The target is a YezG family immunity protein from Xanthomonas.

Target sequence: MKSDNEIYNEIASILVDAAPADAEKLKINAEMKHGDDHCKSVYYYENKDGHEDWFIPNGKDINEKIMDLLIDLRRYFRLNNLFKDGSPWVAISMVIDINKSKVYSDFFYE

Starting minibinder sequence: MLEKIKNAKDEKELKKAGEEYAKEEGYSISEIYLLRPEGKEDEPPTHLALILRDPKTGKPVVEVIPLKNLQ

Here is the predicted structure of the unmutated complex.
């Protein structure tokens, strides 16, 4: 089983490869509710001038890969008792700082 | 609404169900993708991907739905 850091880094690698070339920061907001039966995502980038805009990642099968990684991440949380009050998170926000090679994540519960 | 997508029996029904889902959620649909694992292009798709857009702003939203009845 992949660790959480391996999952974060793999998501980041996929998004960096699929993002606009001038992006310096990336953001994904992904909502899966309580099940693994859908994933609704919005992607943003920020360039060096601070301009933020939406984007759709290049490559049609990356969305499947991202969803599978988020399912794995939620399983990692479950197996390691990392959920707040035992209830799974329903959404994640990830920010990728490309220049600093840092990933930040926030989890949202109902 | 997701039930029609999950219960679709062929690709025509799946595309129609995806369009209905987008309408119910208040989006226009930009693209529909039937996703298959690399190297398994001859097998049924495993996921539906919908590229949705807010008709007022153009904001894209990507929806991915695993498919069980086509496998």
């Amino acid at each position: 089983m992949k660790s959480d850091n391996e999952i974060y880094n793999e998501i980041a690698s996929i998004l960096v490869d699929a993002a606009p070339a001038d992006a310096e920061k990336l953001k994904i907001n992904a909502e899966m509710k309580h099940g693994d039966d859908h994933c609704k995502s919005v992607y943003y980038y920020e360039n060096k001038d601070g301009h933020e805009d939406w984007f759709i990642p290049n490559g049609k099968d990356i969305n499947e890969k991202i969803m599978d990684l988020l399912i794995d991440l939620r399983r990692y949380f479950r197996l390691n008792n990392l959920f707040k009050d035992g209830s799974p998170w329903v959404a994640i926000s990830m920010v990728i700082d490309i220049n600093k090679s840092k990933v930040y994540s926030d989890f949202f519960y109902e | 609404m997701l039930e029609k997508i999950k219960n679709a029996k062929d690709e025509k029904e799946l595309k129609k169900a995806g369009e209905e889902y987008a309408k119910e959620e208040g989006y226009s649909i930009s693209e529909i993708y039937l996703l298959r694992p690399e190297g398994k292009e001859d097998e049924p798709p495993t996921h539906l991907a919908l590229i949705l857009r807010d008709p007022k702003t153009g904001k894209p939203v990507v929806e991915v739905i695993p498919l069980k009845n086509l496998q």

All structures and outcomes below are computed predictions, not measurements, and real binding may differ.

Grafting Y to F at position 33 onto the starting binder leaves its predicted grip unchanged. Y33, in strand 1, only grazes target K60, and F33 has no steady contact, so the hydroxyl seems to add little. The starting binder remains the template, the best design so far on which each replacement is made.

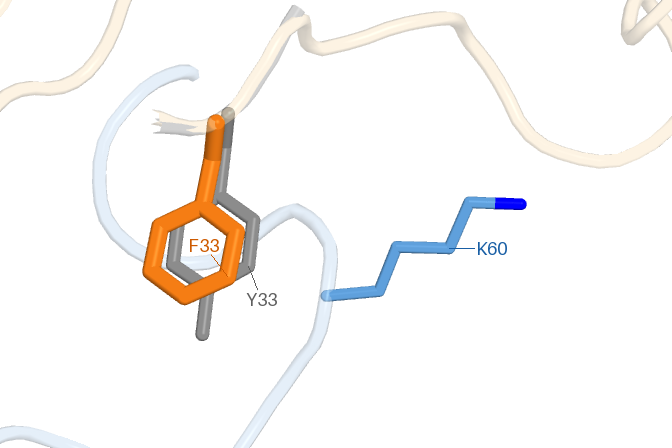
Y to F at position 33 near target K60, with the old side chain gray, the new one orange and target residues blue. In every panel, a dashed line is a polar contact in that particular model; the text counts only contacts that most of the models share.

The prediction for K to R at position 6 is probably no real difference in affinity. Both side chains reach from helix 1 to form a salt bridge with target D37, which apparently accepts either positive group. The template keeps K6.

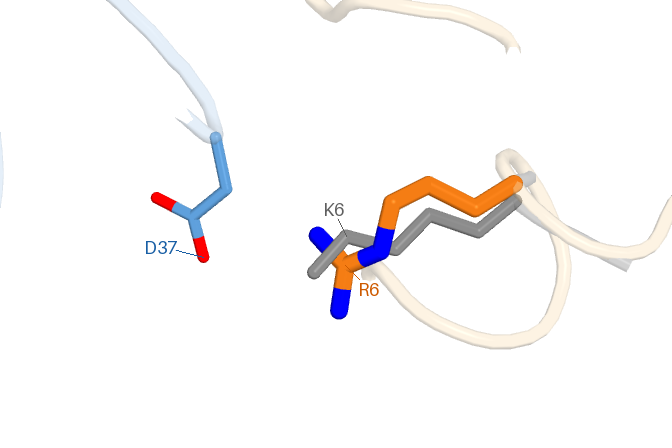
K to R at position 6, with target D37.

The binder is altered by V to N at position 62, and its modelled grip tightens greatly. In strand 3, V62 pairs backbone to backbone with target S41 and rests against target Y43 and N63. N62 keeps all this and adds hydrogen bonds to the S41 backbone and to N63. Its amide likely satisfies polar groups that valine can only cover. Nearby, binder V64 gains contact with target E64 and binder I65 with target H38, while binder V61 loses target V42. This design becomes the template.

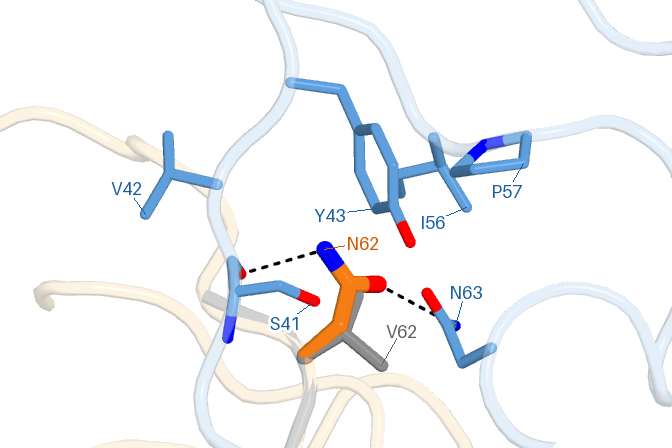
V to N at position 62, with target residues including S41, Y43 and N63.

L to F at position 35 is worth a look, because it is predicted to impair binding. In the template, this strand 1 leucine lies against target K60, D61 and E64. Phenylalanine keeps only D61, suggesting that a flat ring fits this patch less well. L35 stays.

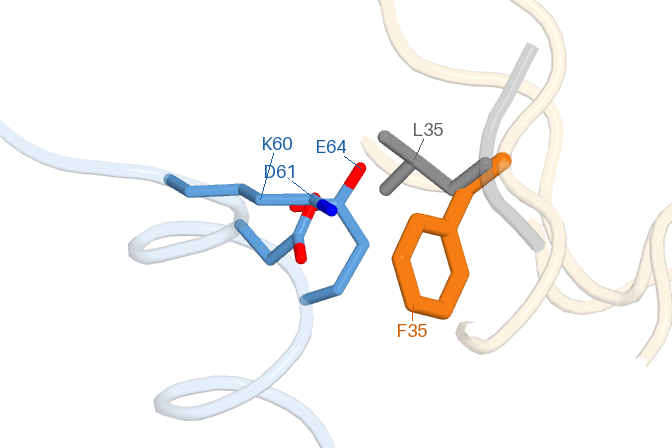
L to F at position 35, with target K60, D61 and E64.

According to the prediction, the design with I to Y at position 51 binds far worse than the template. I51, in strand 2, makes a hydrophobic contact with target I56. Tyrosine may be too bulky there, but the variant cannot be placed reliably on the target, so its contacts are unknown. I51 stays.

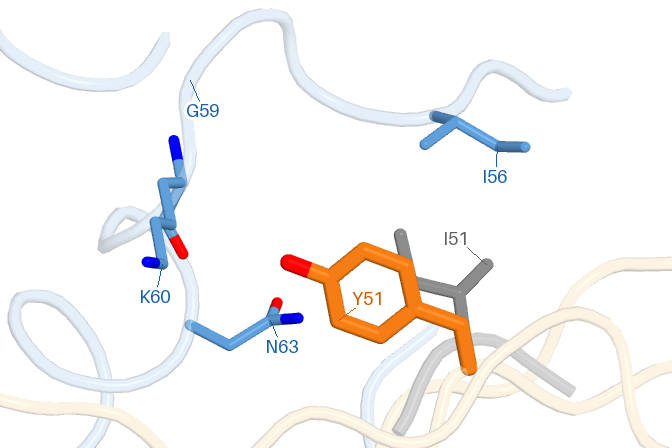
I to Y at position 51, with target I56, G59, K60 and N63.

Grafting I to V at position 65 onto the template leaves its expected grip about the same. I65, in strand 3, leans on target H38, whereas the shorter valine only brushes H38 and neighbouring D37. That packing seems to contribute little. The template keeps I65.

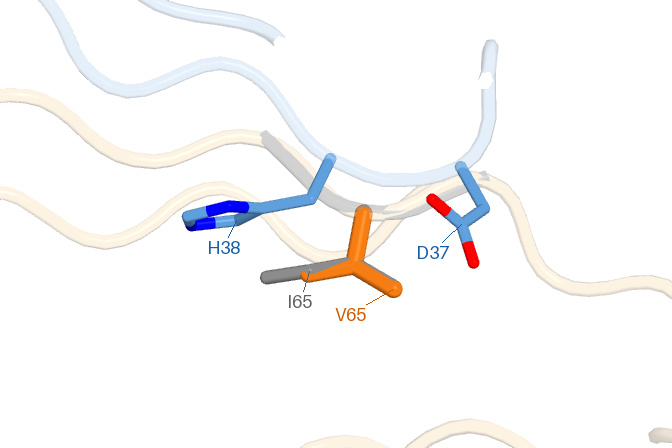
I to V at position 65, with target D37 and H38.

For E to T at position 63, the computed affinity is probably no different. E63, in strand 3, hydrogen-bonds to target H38 and lies against target K40; threonine keeps only the latter contact. Hydrogen bonds from binder Y27, K59 and N62 to target K40, Y44 and N63, respectively, also disappear. A new salt bridge from binder E25 to target K40 may compensate. E63 stays.

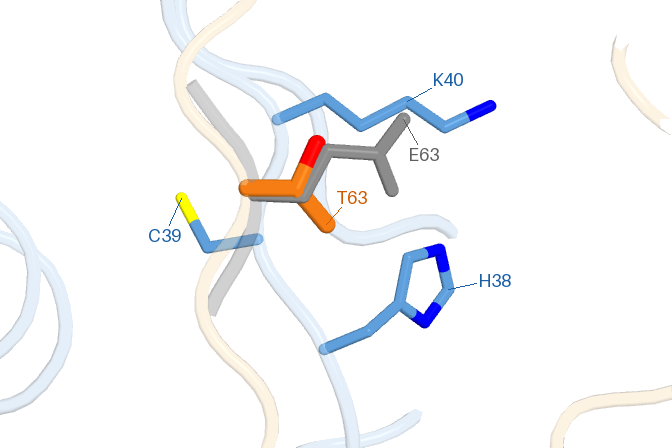
E to T at position 63, with target H38, C39 and K40.

Altering the binder by N to Q at position 62 loosens its predicted grip. Glutamine preserves the backbone pairing and the packing against target Y43 and N63, but loses the side-chain hydrogen bonds to target S41 and N63. Its extra methylene probably carries the amide out of position. Since the preceding design loses the N63 bond without a net cost, the bond to the S41 backbone may matter more. N62 stays.

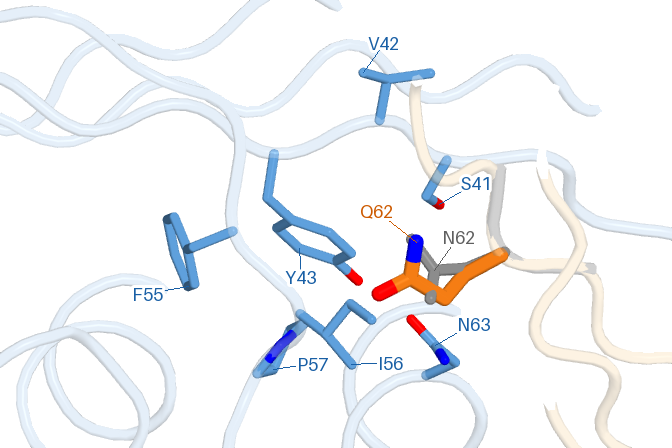
N to Q at position 62, with target residues including S41, Y43 and N63.

I to F at position 65 is of interest because it hardly moves predicted binding. The ring sits against target H38 as isoleucine does, and binder Y21 gains a hydrogen bond to that histidine. Position 65 appears to tolerate both smaller and larger hydrophobic groups. The template is unchanged.

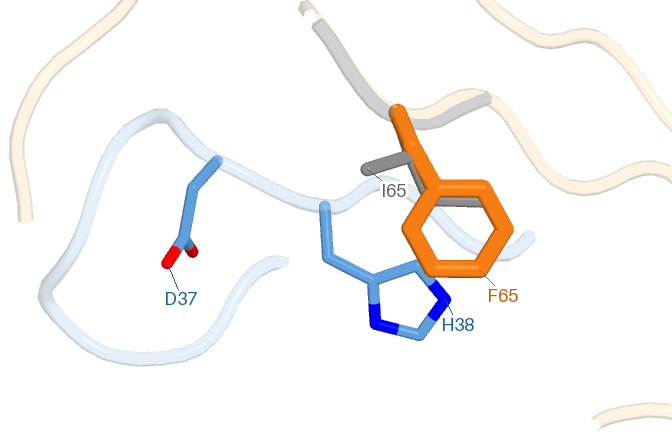
I to F at position 65, with target D37 and H38.

The design with Y to W at position 21 is predicted to bind worse than the template. Y21, in helix 2, scarcely reaches target H38. Tryptophan settles against it, as does binder E63, while binder I65 loses that contact. The larger ring may disturb the local fit, though the contacts give no clear cause. Y21 stays.

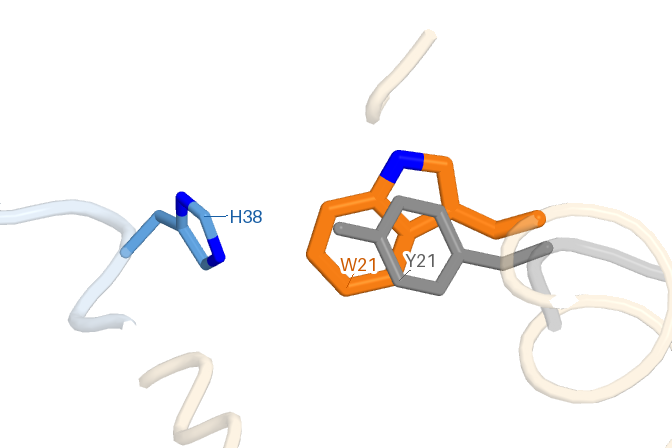
Y to W at position 21, with target H38.

Grafting Y to W at position 33 onto the template loosens its modelled grip. In this template Y33 rests against target K60, and tryptophan does the same, so the contacts do not explain the loss. Y33 stays.

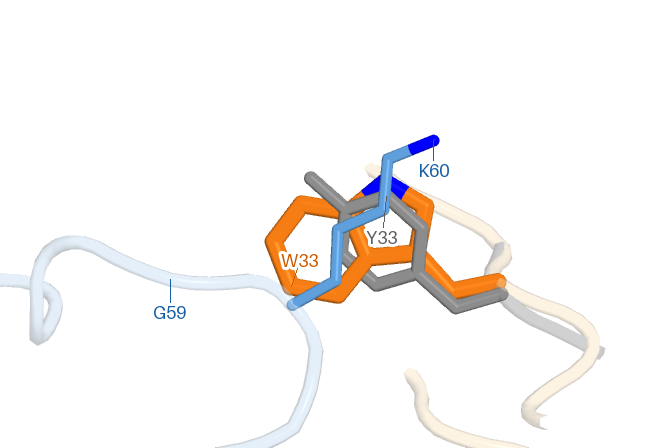
Y to W at position 33, with target G59 and K60.

The prediction for H to F at position 47 is a probable loss in affinity. Both rings extend from strand 2 to meet target E64. The contact is unchanged, but a small polar ring may suit this acidic neighbour better than a larger nonpolar one. H47 stays.

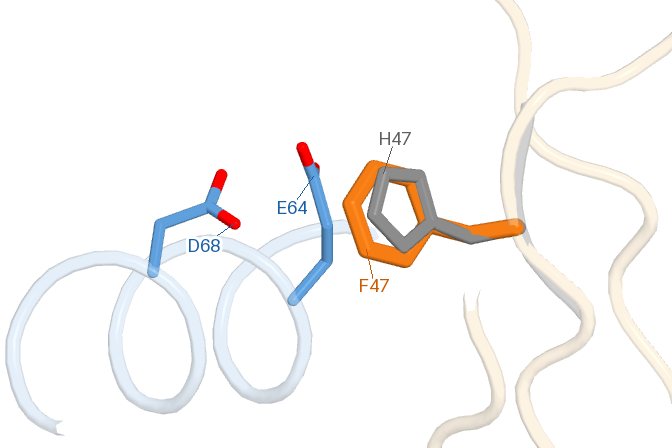
H to F at position 47, with target E64 and D68.

The binder is altered by E to R at position 63, and its expected grip loosens greatly. E63 contacts target H38 and K40, while the arginine variant has no trustworthy bound arrangement. Because neutral threonine is tolerated, the likely problem is a long, positive side chain beside target K40 more than the missing negative charge. E63 stays.

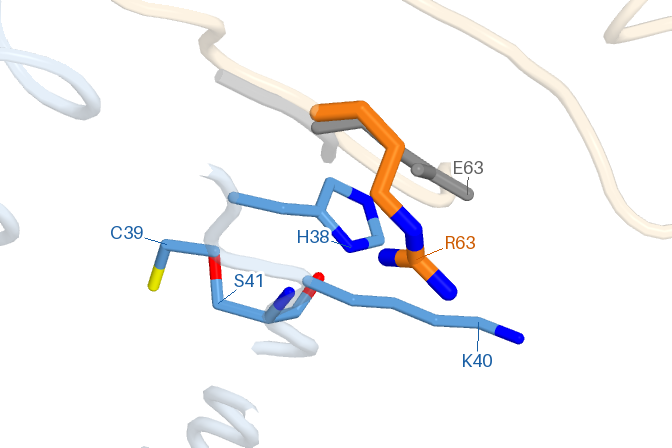
E to R at position 63, laid onto the template's pose, with target H38, C39, K40 and S41.

P to K at position 66 is worth a look, because it is predicted to improve binding. P66, in strand 3, touches target D37 and M67. Lysine gives up M67 but keeps D37 and forms a backbone-to-backbone hydrogen bond with it; elsewhere, binder Y27 loses its hydrogen bond to target K40. Proline has no backbone NH to donate, so the gain plausibly comes from extending the strand pairing and may owe little to lysine's charge. This design becomes the template.

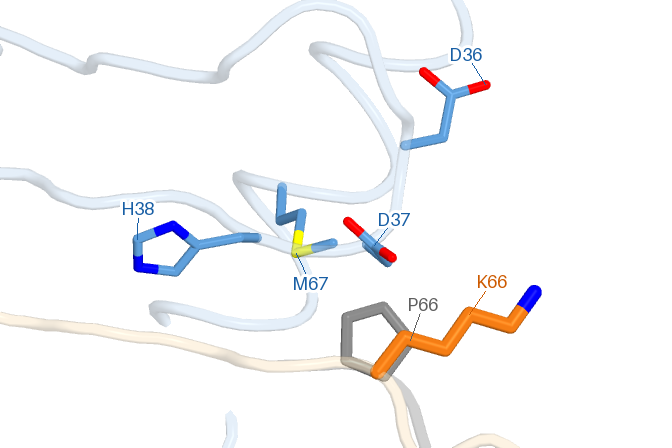
P to K at position 66, with target D36, D37, H38 and M67.

According to the prediction, the design with L to K at position 35 binds far worse than the template. Lysine keeps leucine's contacts with target D61 and E64 and adds a salt bridge to D61, while binder K66 gains one to target D68. However, binder positions 33 and 35 both lose target K60, perhaps through charge repulsion. Phenylalanine at position 35 also loses K60, suggesting that this packing matters more than added salt bridges. L35 stays.

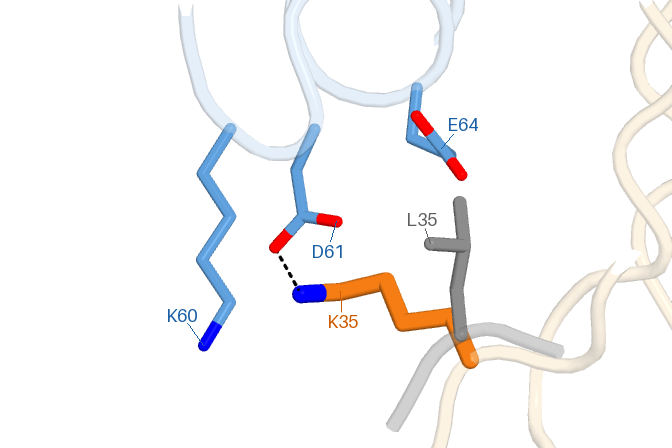
L to K at position 35, with target K60, D61 and E64.

Grafting I to V at position 65 onto the template that now carries K66 leaves its predicted grip unchanged. Valine again trades packing against target H38 for glancing contact with target D37 and H38, so the new backbone bond next door does not seem to make this position more selective. I65 stays.

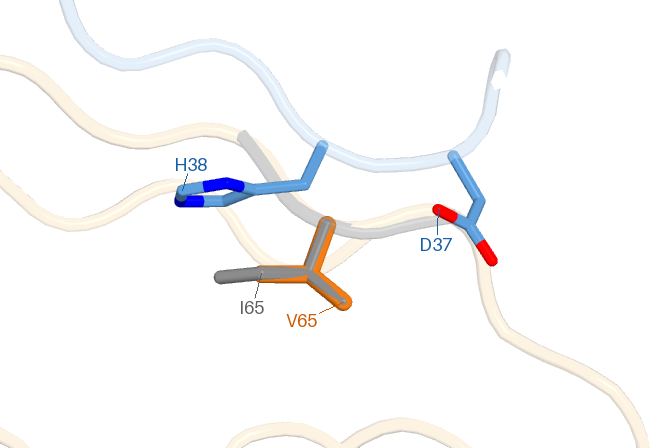
I to V at position 65, with target D37 and H38.

For H to Y at position 47, the computed result is probably a loss in affinity. Tyrosine keeps histidine's contact with target E64 and adds a hydrogen bond to target D68. As phenylalanine also fares worse, histidine's smaller size or ring nitrogens may count for more than the added bond. H47 stays.

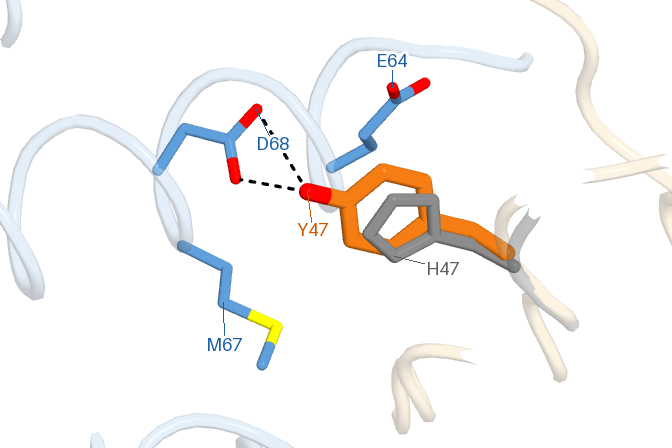
H to Y at position 47, with target E64, M67 and D68.

The best design carries V to N at position 62 and P to K at position 66. It is predicted to bind far better than the starting binder, and its interface is modelled with confidence.

Final sequence: MLEKIKNAKDEKELKKAGEEYAKEEGYSISEIYLLRPEGKEDEPPTHLALILRDPKTGKPVNEVIKLKNLQ

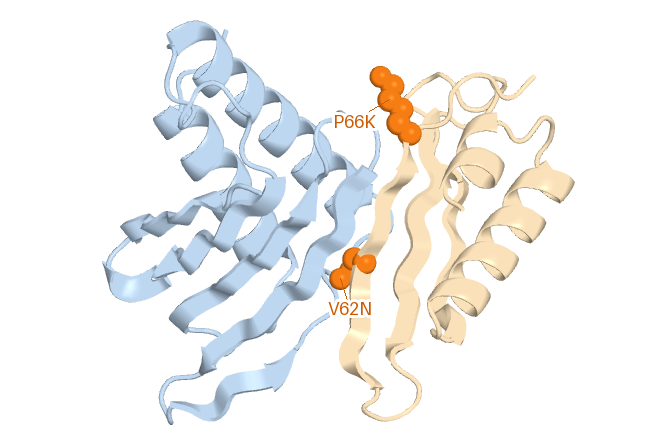
The whole final complex, with the target pale blue, the binder pale orange and the replaced side chains N62 and K66 as orange spheres.

The predictions favor a binder whose strand 3 pairs with the target backbone, joining binder positions 62, 64 and 66 to target S41, C39 and D37. Position 62 does best with asparagine's short amide, ahead of valine or glutamine, and position 66 appears to want a free backbone NH. Beside this strand, they favor the aliphatic I51 against target I56, L35 across target K60, D61 and E64, and the small polar ring of H47 at target E64. Binder L2, K59, P60 and V61 also line the interface but, like V64, are untested.

There is predicted latitude for K or R at binder position 6, E or T at 63, and I, V or F at 65, as well as Y or F at 33 in the starting binder. The replacements to avoid are larger aromatics at 21, 33, 35, 47 and 51, and positive side chains at 35 and 63, which face target lysines. An extra hydrogen bond or salt bridge does not by itself improve predicted binding, and seems to help only when the residue also fits its site.